Engineer: A tryptophan, set among arginines, is the most distinctive residue at this site on SdhE, the FAD assembly factor from Shewanella oneidensis.

The target sequence is: MELMNIARVRWACRRGMLELDVLFQPFVDNVYQDLSDEDKVLFIRLLECEDPELFAWFMGHEVCPDPELARMVVQVRGRAAP

The starting design, a 76-residue minibinder, is: PPPHLSEAQRRRLAALIRRNAHKSPAEITRILRRFVRENPGLVDKNVLAEILFGQMDRKTADPDLIMAIIMEVFAQ

Here is the predicted structure of the unmutated complex.
Amino acid sequence: MELMNIARVRWACRRGMLELDVLFQPFVDNVYQDLSDEDKVLFIRLLECEDPELFAWFMGHEVCPDPELARMVVQVRGRAAP
Amino acid sequence: PPPHLSEAQRRRLAALIRRNAHKSPAEITRILRRFVRENPGLVDKNVLAEILFGQMDRKTADPDLIMAIIMEVFAQ
Repeated sequence: MELMNIARVRWACRRGMLELDVLFQPFVDNVYQDLSDEDKVLFIRLLECEDPELFAWFMGHEVCPDPELARMVVQVRGRAAP
Repeated sequence: PPPHLSEAQRRRLAALIRRNAHKSPAEITRILRRFVRENPGLVDKNVLAEILFGQMDRKTADPDLIMAIIMEVFAQ
């Protein structure tokens, strides 16, 4: 499976919401390239979700029903925390 | 490290893209191909992708079209 160009992935990370951008920008800059191909695909799938869904998951207001995406949410939140 | 566009050159390329954003994909491709030829060794696919995607609004951009333009610029 061919993976998306990093500039396109970084563009998809620019959500225009501070709460999401402070998580996605460091992740794409520092972590994404080191992910397995499988996890890169999962991150891309996560970015295809709508901003209200992402906000609810990342703020802990709702749990993502897809267990693979839910694990990616945790991974993104954990890598941005420090 | 390979040579790269200066900040001034990057701004000029960004302005070129903005000025021509309303044109057809074929015309944009020709304009960008000319820029790449005039700046040999300074623009690769990654540089062009960074600048093109940097100009695009997430809600209105067509990322598949943007990638197609990039690939076509370097197809020669």

Analyst: All structures and binding effects here are computed, and none has been tested by experiment. The starting design has no reliable modelled position on the target.

Engineer: What does F53->D do, in the binder's third helix?

Analyst: It is predicted to be deleterious. An aromatic ring gives way to a small acid, but neither version docks convincingly, so there are no contacts to explain the difference. The starting design stays.

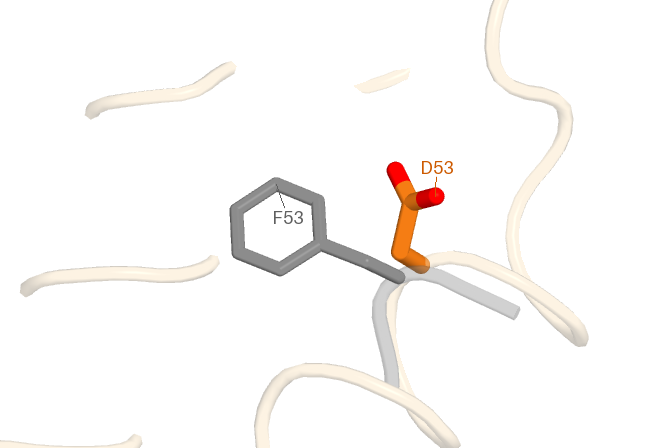
F53->D, with the old binder laid onto the new pose, the old side chain gray and the new one orange; target residues, blue in close-ups, are too distant to appear. Dashes in these pictures mark polar contacts in a single prediction; the description keeps to bonds found in a majority of the models.

Engineer: And A61->S, in the loop after that helix?

Analyst: Predicted affinity rises sharply. The binder now adopts a credible pose, with S61 hydrogen bonding to the target's tryptophan, W11. Serine adds just a hydroxyl to alanine, and that polar group plausibly helps fix the loop against the site. This mutant becomes the best design so far.

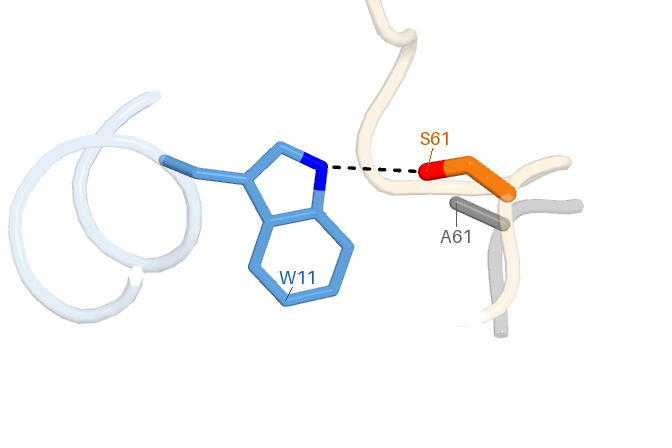
A61->S on the binder, shown with target W11.

Engineer: With that serine in place, how does A49->V in the third helix fare?

Analyst: Predicted affinity is lower. A49 only grazes target N5 and A7, while valine rests against N5. Around it, binder E50 gains contact with target A7, the G54 backbone bonds to target R14, and K59 bonds to the backbone of target R15. However, hydrogen bonds from binder N46 to target N5 and from the M56 backbone to target R14 disappear. The branched side chain seems to shift the interface unfavorably, and alanine stays.

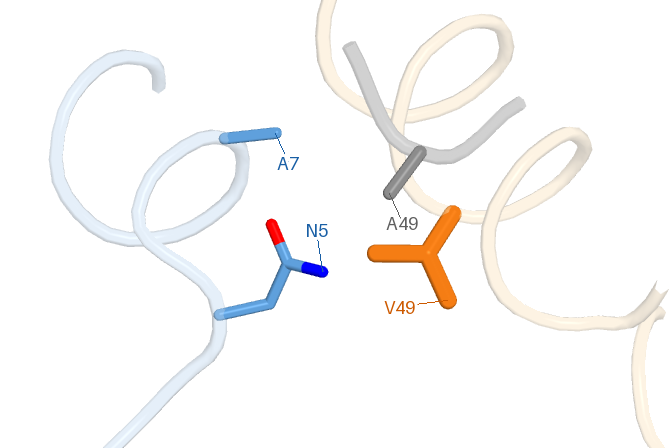
A49->V beside target N5 and A7.

Engineer: What about K59->Q in the loop?

Analyst: That is expected to hurt. K59 forms a salt bridge with target D51, whereas uncharged glutamine finds no lasting partner. Losing the charge pair is the likely cost, so lysine is kept.

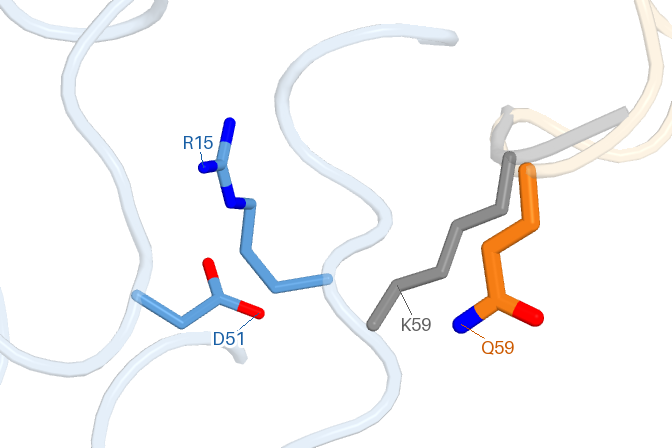
K59->Q with target R15 and D51.

Engineer: What happens when F53->D is made in the design carrying S61?

Analyst: Predicted affinity falls steeply. Here F53 lies against target A7, R8 and W11, and its backbone hydrogen bonds to target R14. With aspartate, the binder cannot be placed reliably. A short, charged group is probably a poor substitute for a ring covering a methyl group, an arginine stem and an indole.

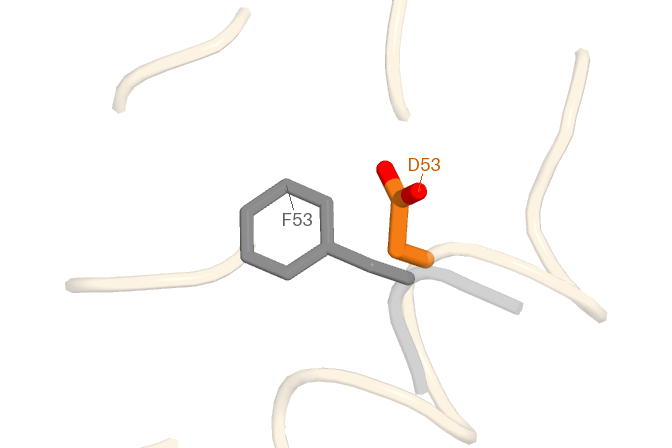
F53->D, with the old binder overlaid on the new pose and no target residue near enough to draw.

Engineer: And the opposite charge, F53->R?

Analyst: It is predicted to be strongly deleterious too. The phenylalanine's packing on target A7, R8 and W11 gives way to an uncertain pose. Arginine may be repelled by the target's own arginines, but since both charges do badly, loss of the ring is the simpler explanation. F53 stays.

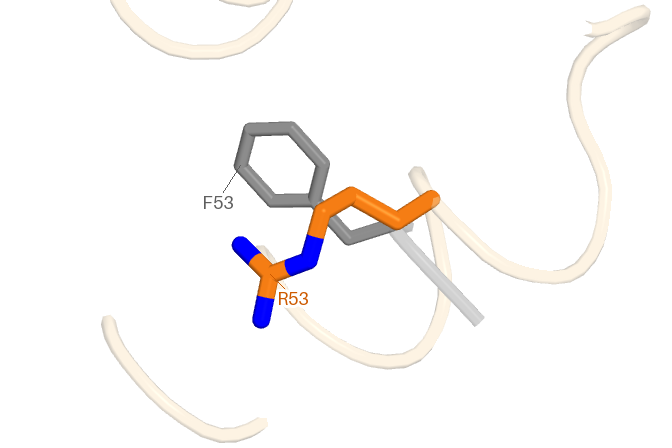
F53->R, with the old binder superimposed on the new pose and no target residue within drawing range.

Engineer: Next door in the same helix, what does L52->F do?

Analyst: It is predicted to be beneficial. Neither residue keeps in contact with the target, so the interface contacts do not explain the gain. The larger ring might improve the binder's own packing. The best design so far now carries A61->S/L52->F.

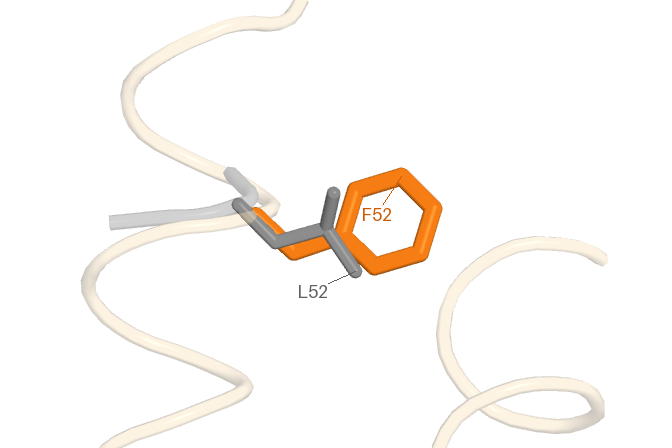
L52->F, with no target residue close enough to show.

Engineer: Suppose the loop then goes back to alanine, S61->A.

Analyst: Predicted affinity is much lower. Alanine still touches target W11 but cannot make serine's side-chain hydrogen bond, and binder R58 stops packing against target R15. Together with the forward mutation, this suggests that the hydroxyl matters and may position the neighboring loop residues. Serine is retained.

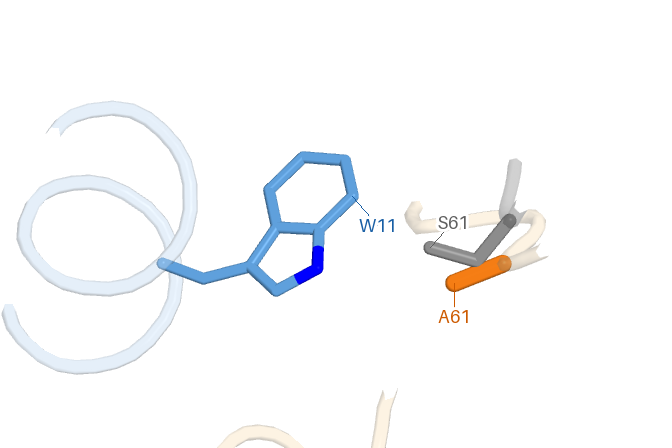
S61->A next to target W11.

Engineer: How about F53->L?

Analyst: That is expected to hurt badly. Leucine is hydrophobic, yet replacing the ring that sits on target A7, R8 and W11 leaves no dependable pose. Taken with the aspartate and arginine mutants, it suggests that this patch needs the size or flat aromatic face of phenylalanine.

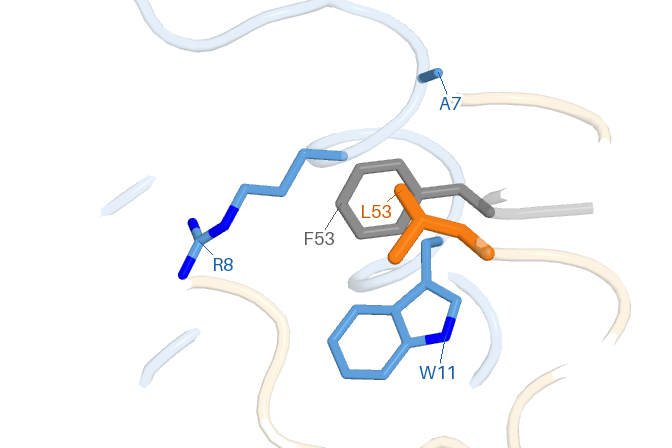
F53->L with target A7, R8 and W11.

Engineer: What comes of F74->L, in the fourth helix?

Analyst: Predicted affinity is slightly higher. Neither side chain has a consistent target partner. Elsewhere, the binder's M56 backbone loses a hydrogen bond to target W11, and binder M67 leaves target N5, so the contacts do not account for the small gain. The mutation is carried forward, making A61->S/L52->F/F74->L the best design so far.

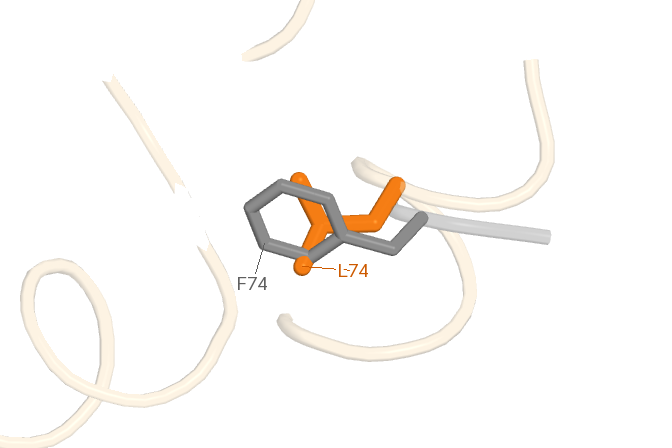
F74->L, with no target residue near enough to appear.

Engineer: Back in the loop, what does R58->Q do?

Analyst: Predicted affinity falls a long way. R58 lies along target W11, A12 and R15, hydrogen bonds to the backbone of target R14 and forms a salt bridge with target D51, despite the nearby positive charge of R15. Glutamine packs against W11, A12 and R14 but makes neither polar link. Those links apparently outweigh any repulsion that arginine suffers.

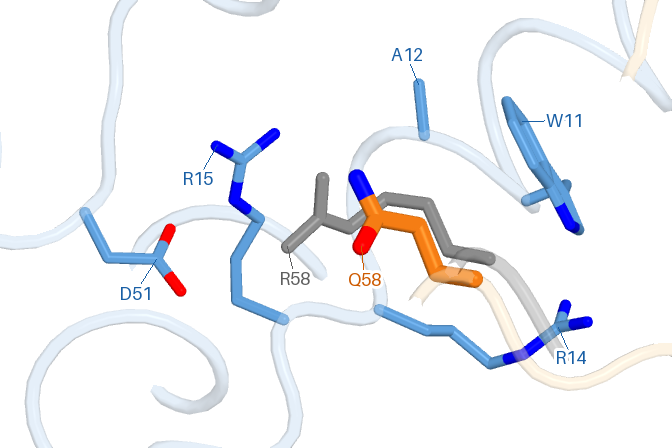
R58->Q among target W11, A12, R14, R15 and D51.

Engineer: And an aromatic residue there, R58->Y?

Analyst: This mutation is predicted to be highly deleterious. Tyrosine preserves the packing on target W11, A12 and R15, and hydrogen bonds to R15 and the backbone of target L47. The binder's M56 backbone regains its bond to W11, but S61 trades its W11 hydrogen bond for simple packing, and N46 loses its bond to target N5. Both replacements for R58 give up the D51 salt bridge and the R14 backbone bond, which may be why neither matches arginine.

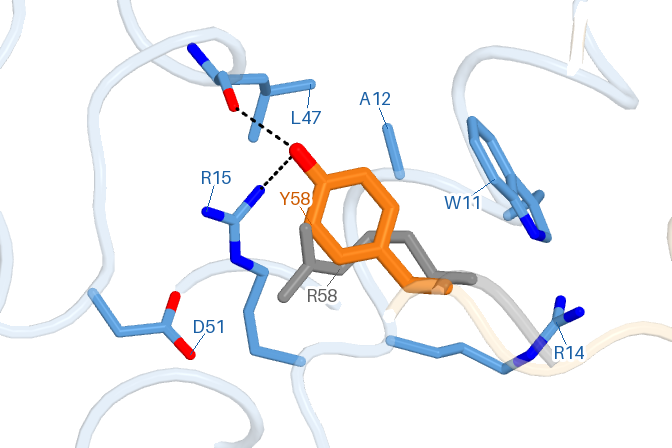
R58->Y among target W11, A12, R14, R15, L47 and D51.

Engineer: How does A49->H compare with the best design so far?

Analyst: Its predicted affinity is far lower. Alanine just brushes target N5 and A7, and with histidine the binder has no well-defined placement. As the valine mutant also suggests, that light contact may mean there is little spare room.

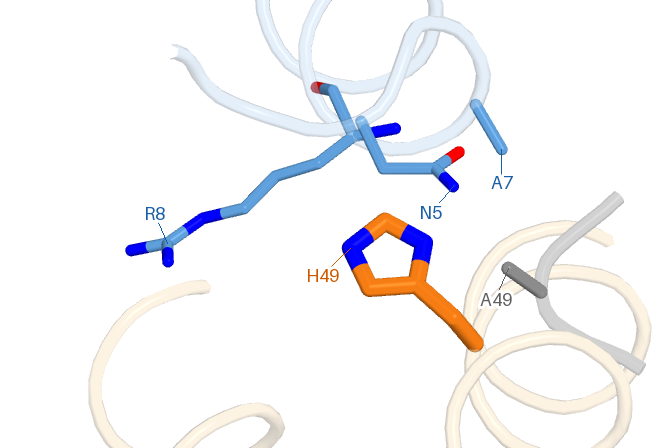
A49->H near target N5, A7 and R8.

Engineer: What about reversing a loop charge with K59->E?

Analyst: It is expected to hurt severely. Lysine's salt bridge to target D51 is removed, and no trustworthy pose remains. Glutamate would put one acid near another, so repulsion probably adds to the loss seen with glutamine. K59 stays.

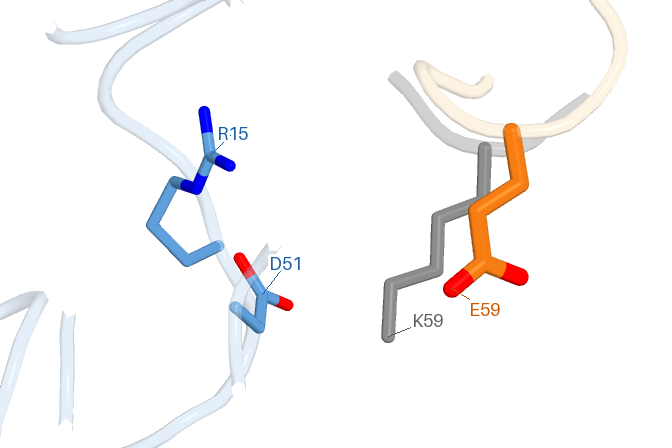
K59->E alongside target R15 and D51.

Engineer: What does A49->V do now that the binder has F52 and L74?

Analyst: Predicted affinity falls sharply. In place of alanine's glancing contact with target N5 and A7, valine this time leaves the docking unresolved. It is unfavorable in both backgrounds, consistent with crowding, though the larger penalty cannot be assigned to either intervening mutation alone.

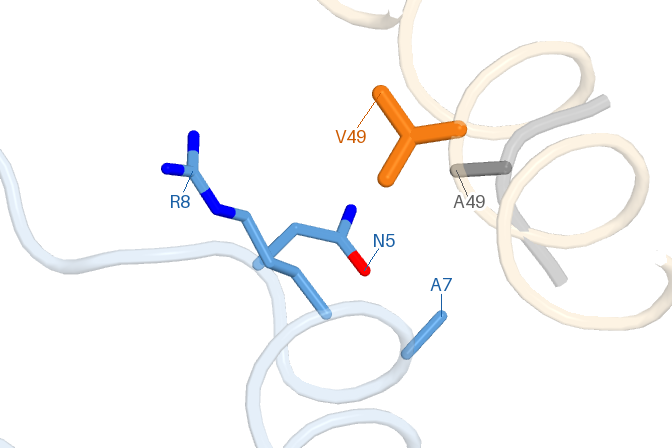
A49->V shown with target N5, A7 and R8.

Engineer: And E7->A, in the binder's first helix?

Analyst: That is predicted to be neutral. Binder position 7 makes no sustained target contact with either side chain. The binder's M56 backbone gains a hydrogen bond to target W11, while R58 loses its bond to the backbone of target R14, so that bond may be expendable on its own. The mutation is not carried forward.

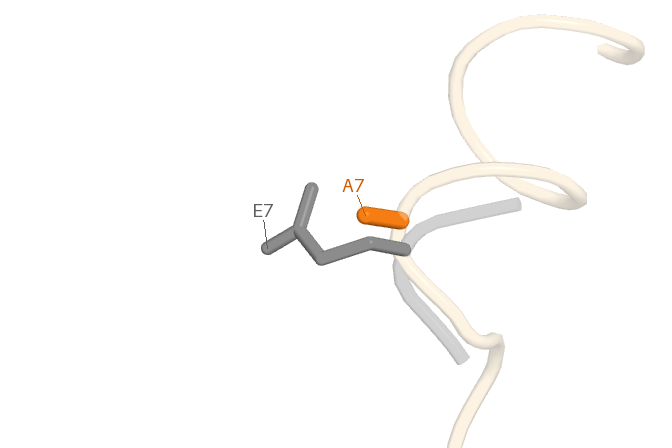
E7->A on the binder, with no target residue close enough to draw.

Engineer: What is the effect of G54->A in the third helix?

Analyst: Predicted affinity is essentially unchanged. Glycine and alanine both skim target R14, so a methyl group seems to fit. The binder's M56 backbone picks up a hydrogen bond to target W11, and N46 loses its bond to target N5. The best design so far keeps glycine.

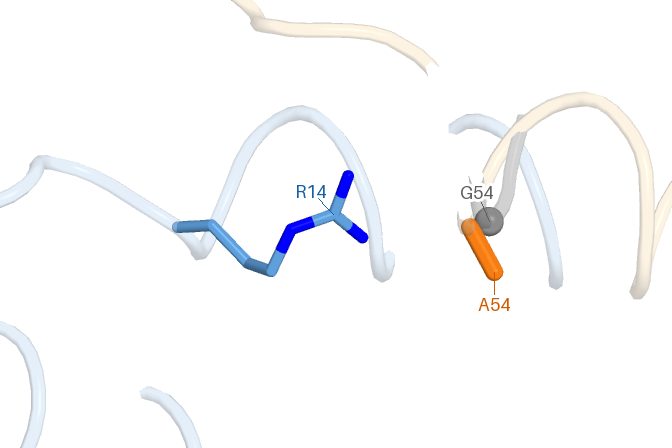
G54->A beside target R14.

Engineer: Earlier in that helix, how does N46->T fare?

Analyst: It is predicted to be strongly deleterious. Asparagine hydrogen bonds to target N5, while the shorter, branched threonine has no regular partner. Bonds to target R14 also change: the binder's G54 backbone gains one, but the F53 backbone and R58 lose theirs. Since G54->A loses the N5 bond at no apparent cost, this wider rearrangement may contribute to the penalty.

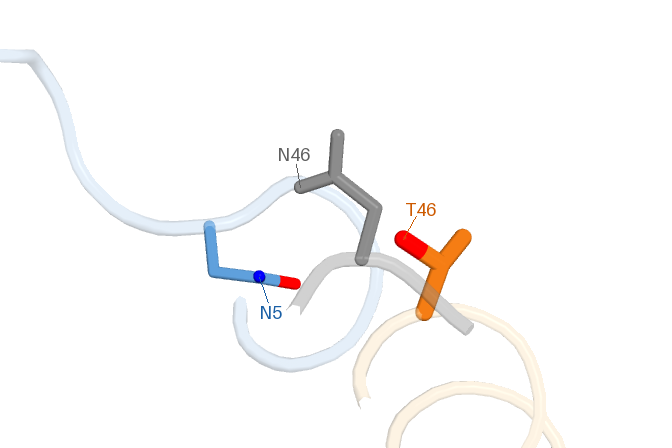
N46->T with target N5.

Engineer: And G54->W?

Analyst: Predicted affinity is much lower. Glycine sits just within reach of target R14, and tryptophan leaves the binder without a convincing pose. A space that accepts alanine probably cannot hold an indole ring, so glycine stays.

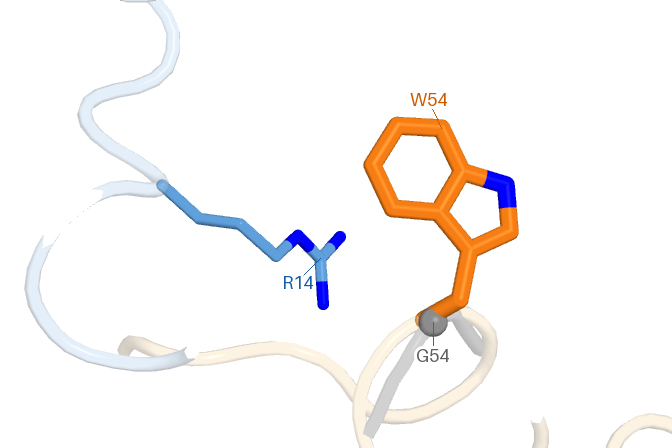
G54->W with target R14, the old binder laid onto the new pose.

Engineer: Which design is best overall?

Analyst: The one carrying L52->F/A61->S/F74->L. Its predicted affinity is far higher than the starting design's, and its modelled interface is moderately confident.

Its sequence is: PPPHLSEAQRRRLAALIRRNAHKSPAEITRILRRFVRENPGLVDKNVLAEIFFGQMDRKTSDPDLIMAIIMEVLAQ

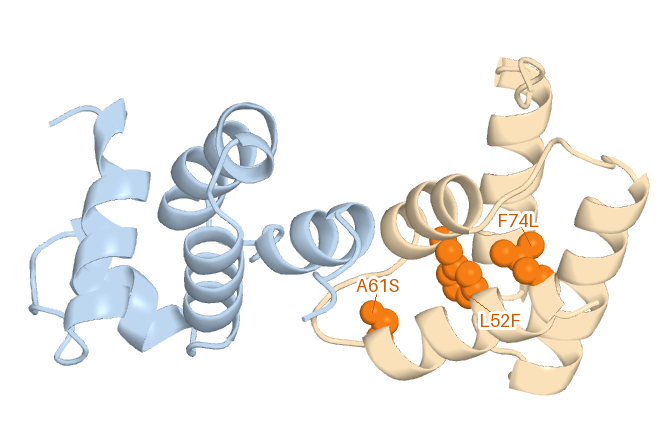
The whole final complex, with the target pale blue, the binder pale orange and the side chains that differ from the start as orange spheres.

Engineer: So what does this target want from a binder?

Analyst: The predictions favor a binder that surrounds target W11 and offers positive charge to target D51. On the binder, that means phenylalanine at 53 to cover target A7, R8 and W11, serine at 61 to hydrogen bond to W11, and arginine at 58 with lysine at 59 to pair with D51. Asparagine is preferred to threonine at 46, facing target N5.

The model also has the binder's M56 backbone bonding to target R14, P63 resting on target R8 and W11, and D64 forming a salt bridge with R8, although no mutant tests those positions. Away from the interface, the predictions favor phenylalanine at binder position 52 and, slightly, leucine at 74.

They argue against replacing the ring at 53 with leucine or a charged residue, removing the hydroxyl at 61, or giving up the positive charge at 58 or 59. They also favor small side chains where the third helix passes close to the target: alanine at 49, and glycine or alanine at 54.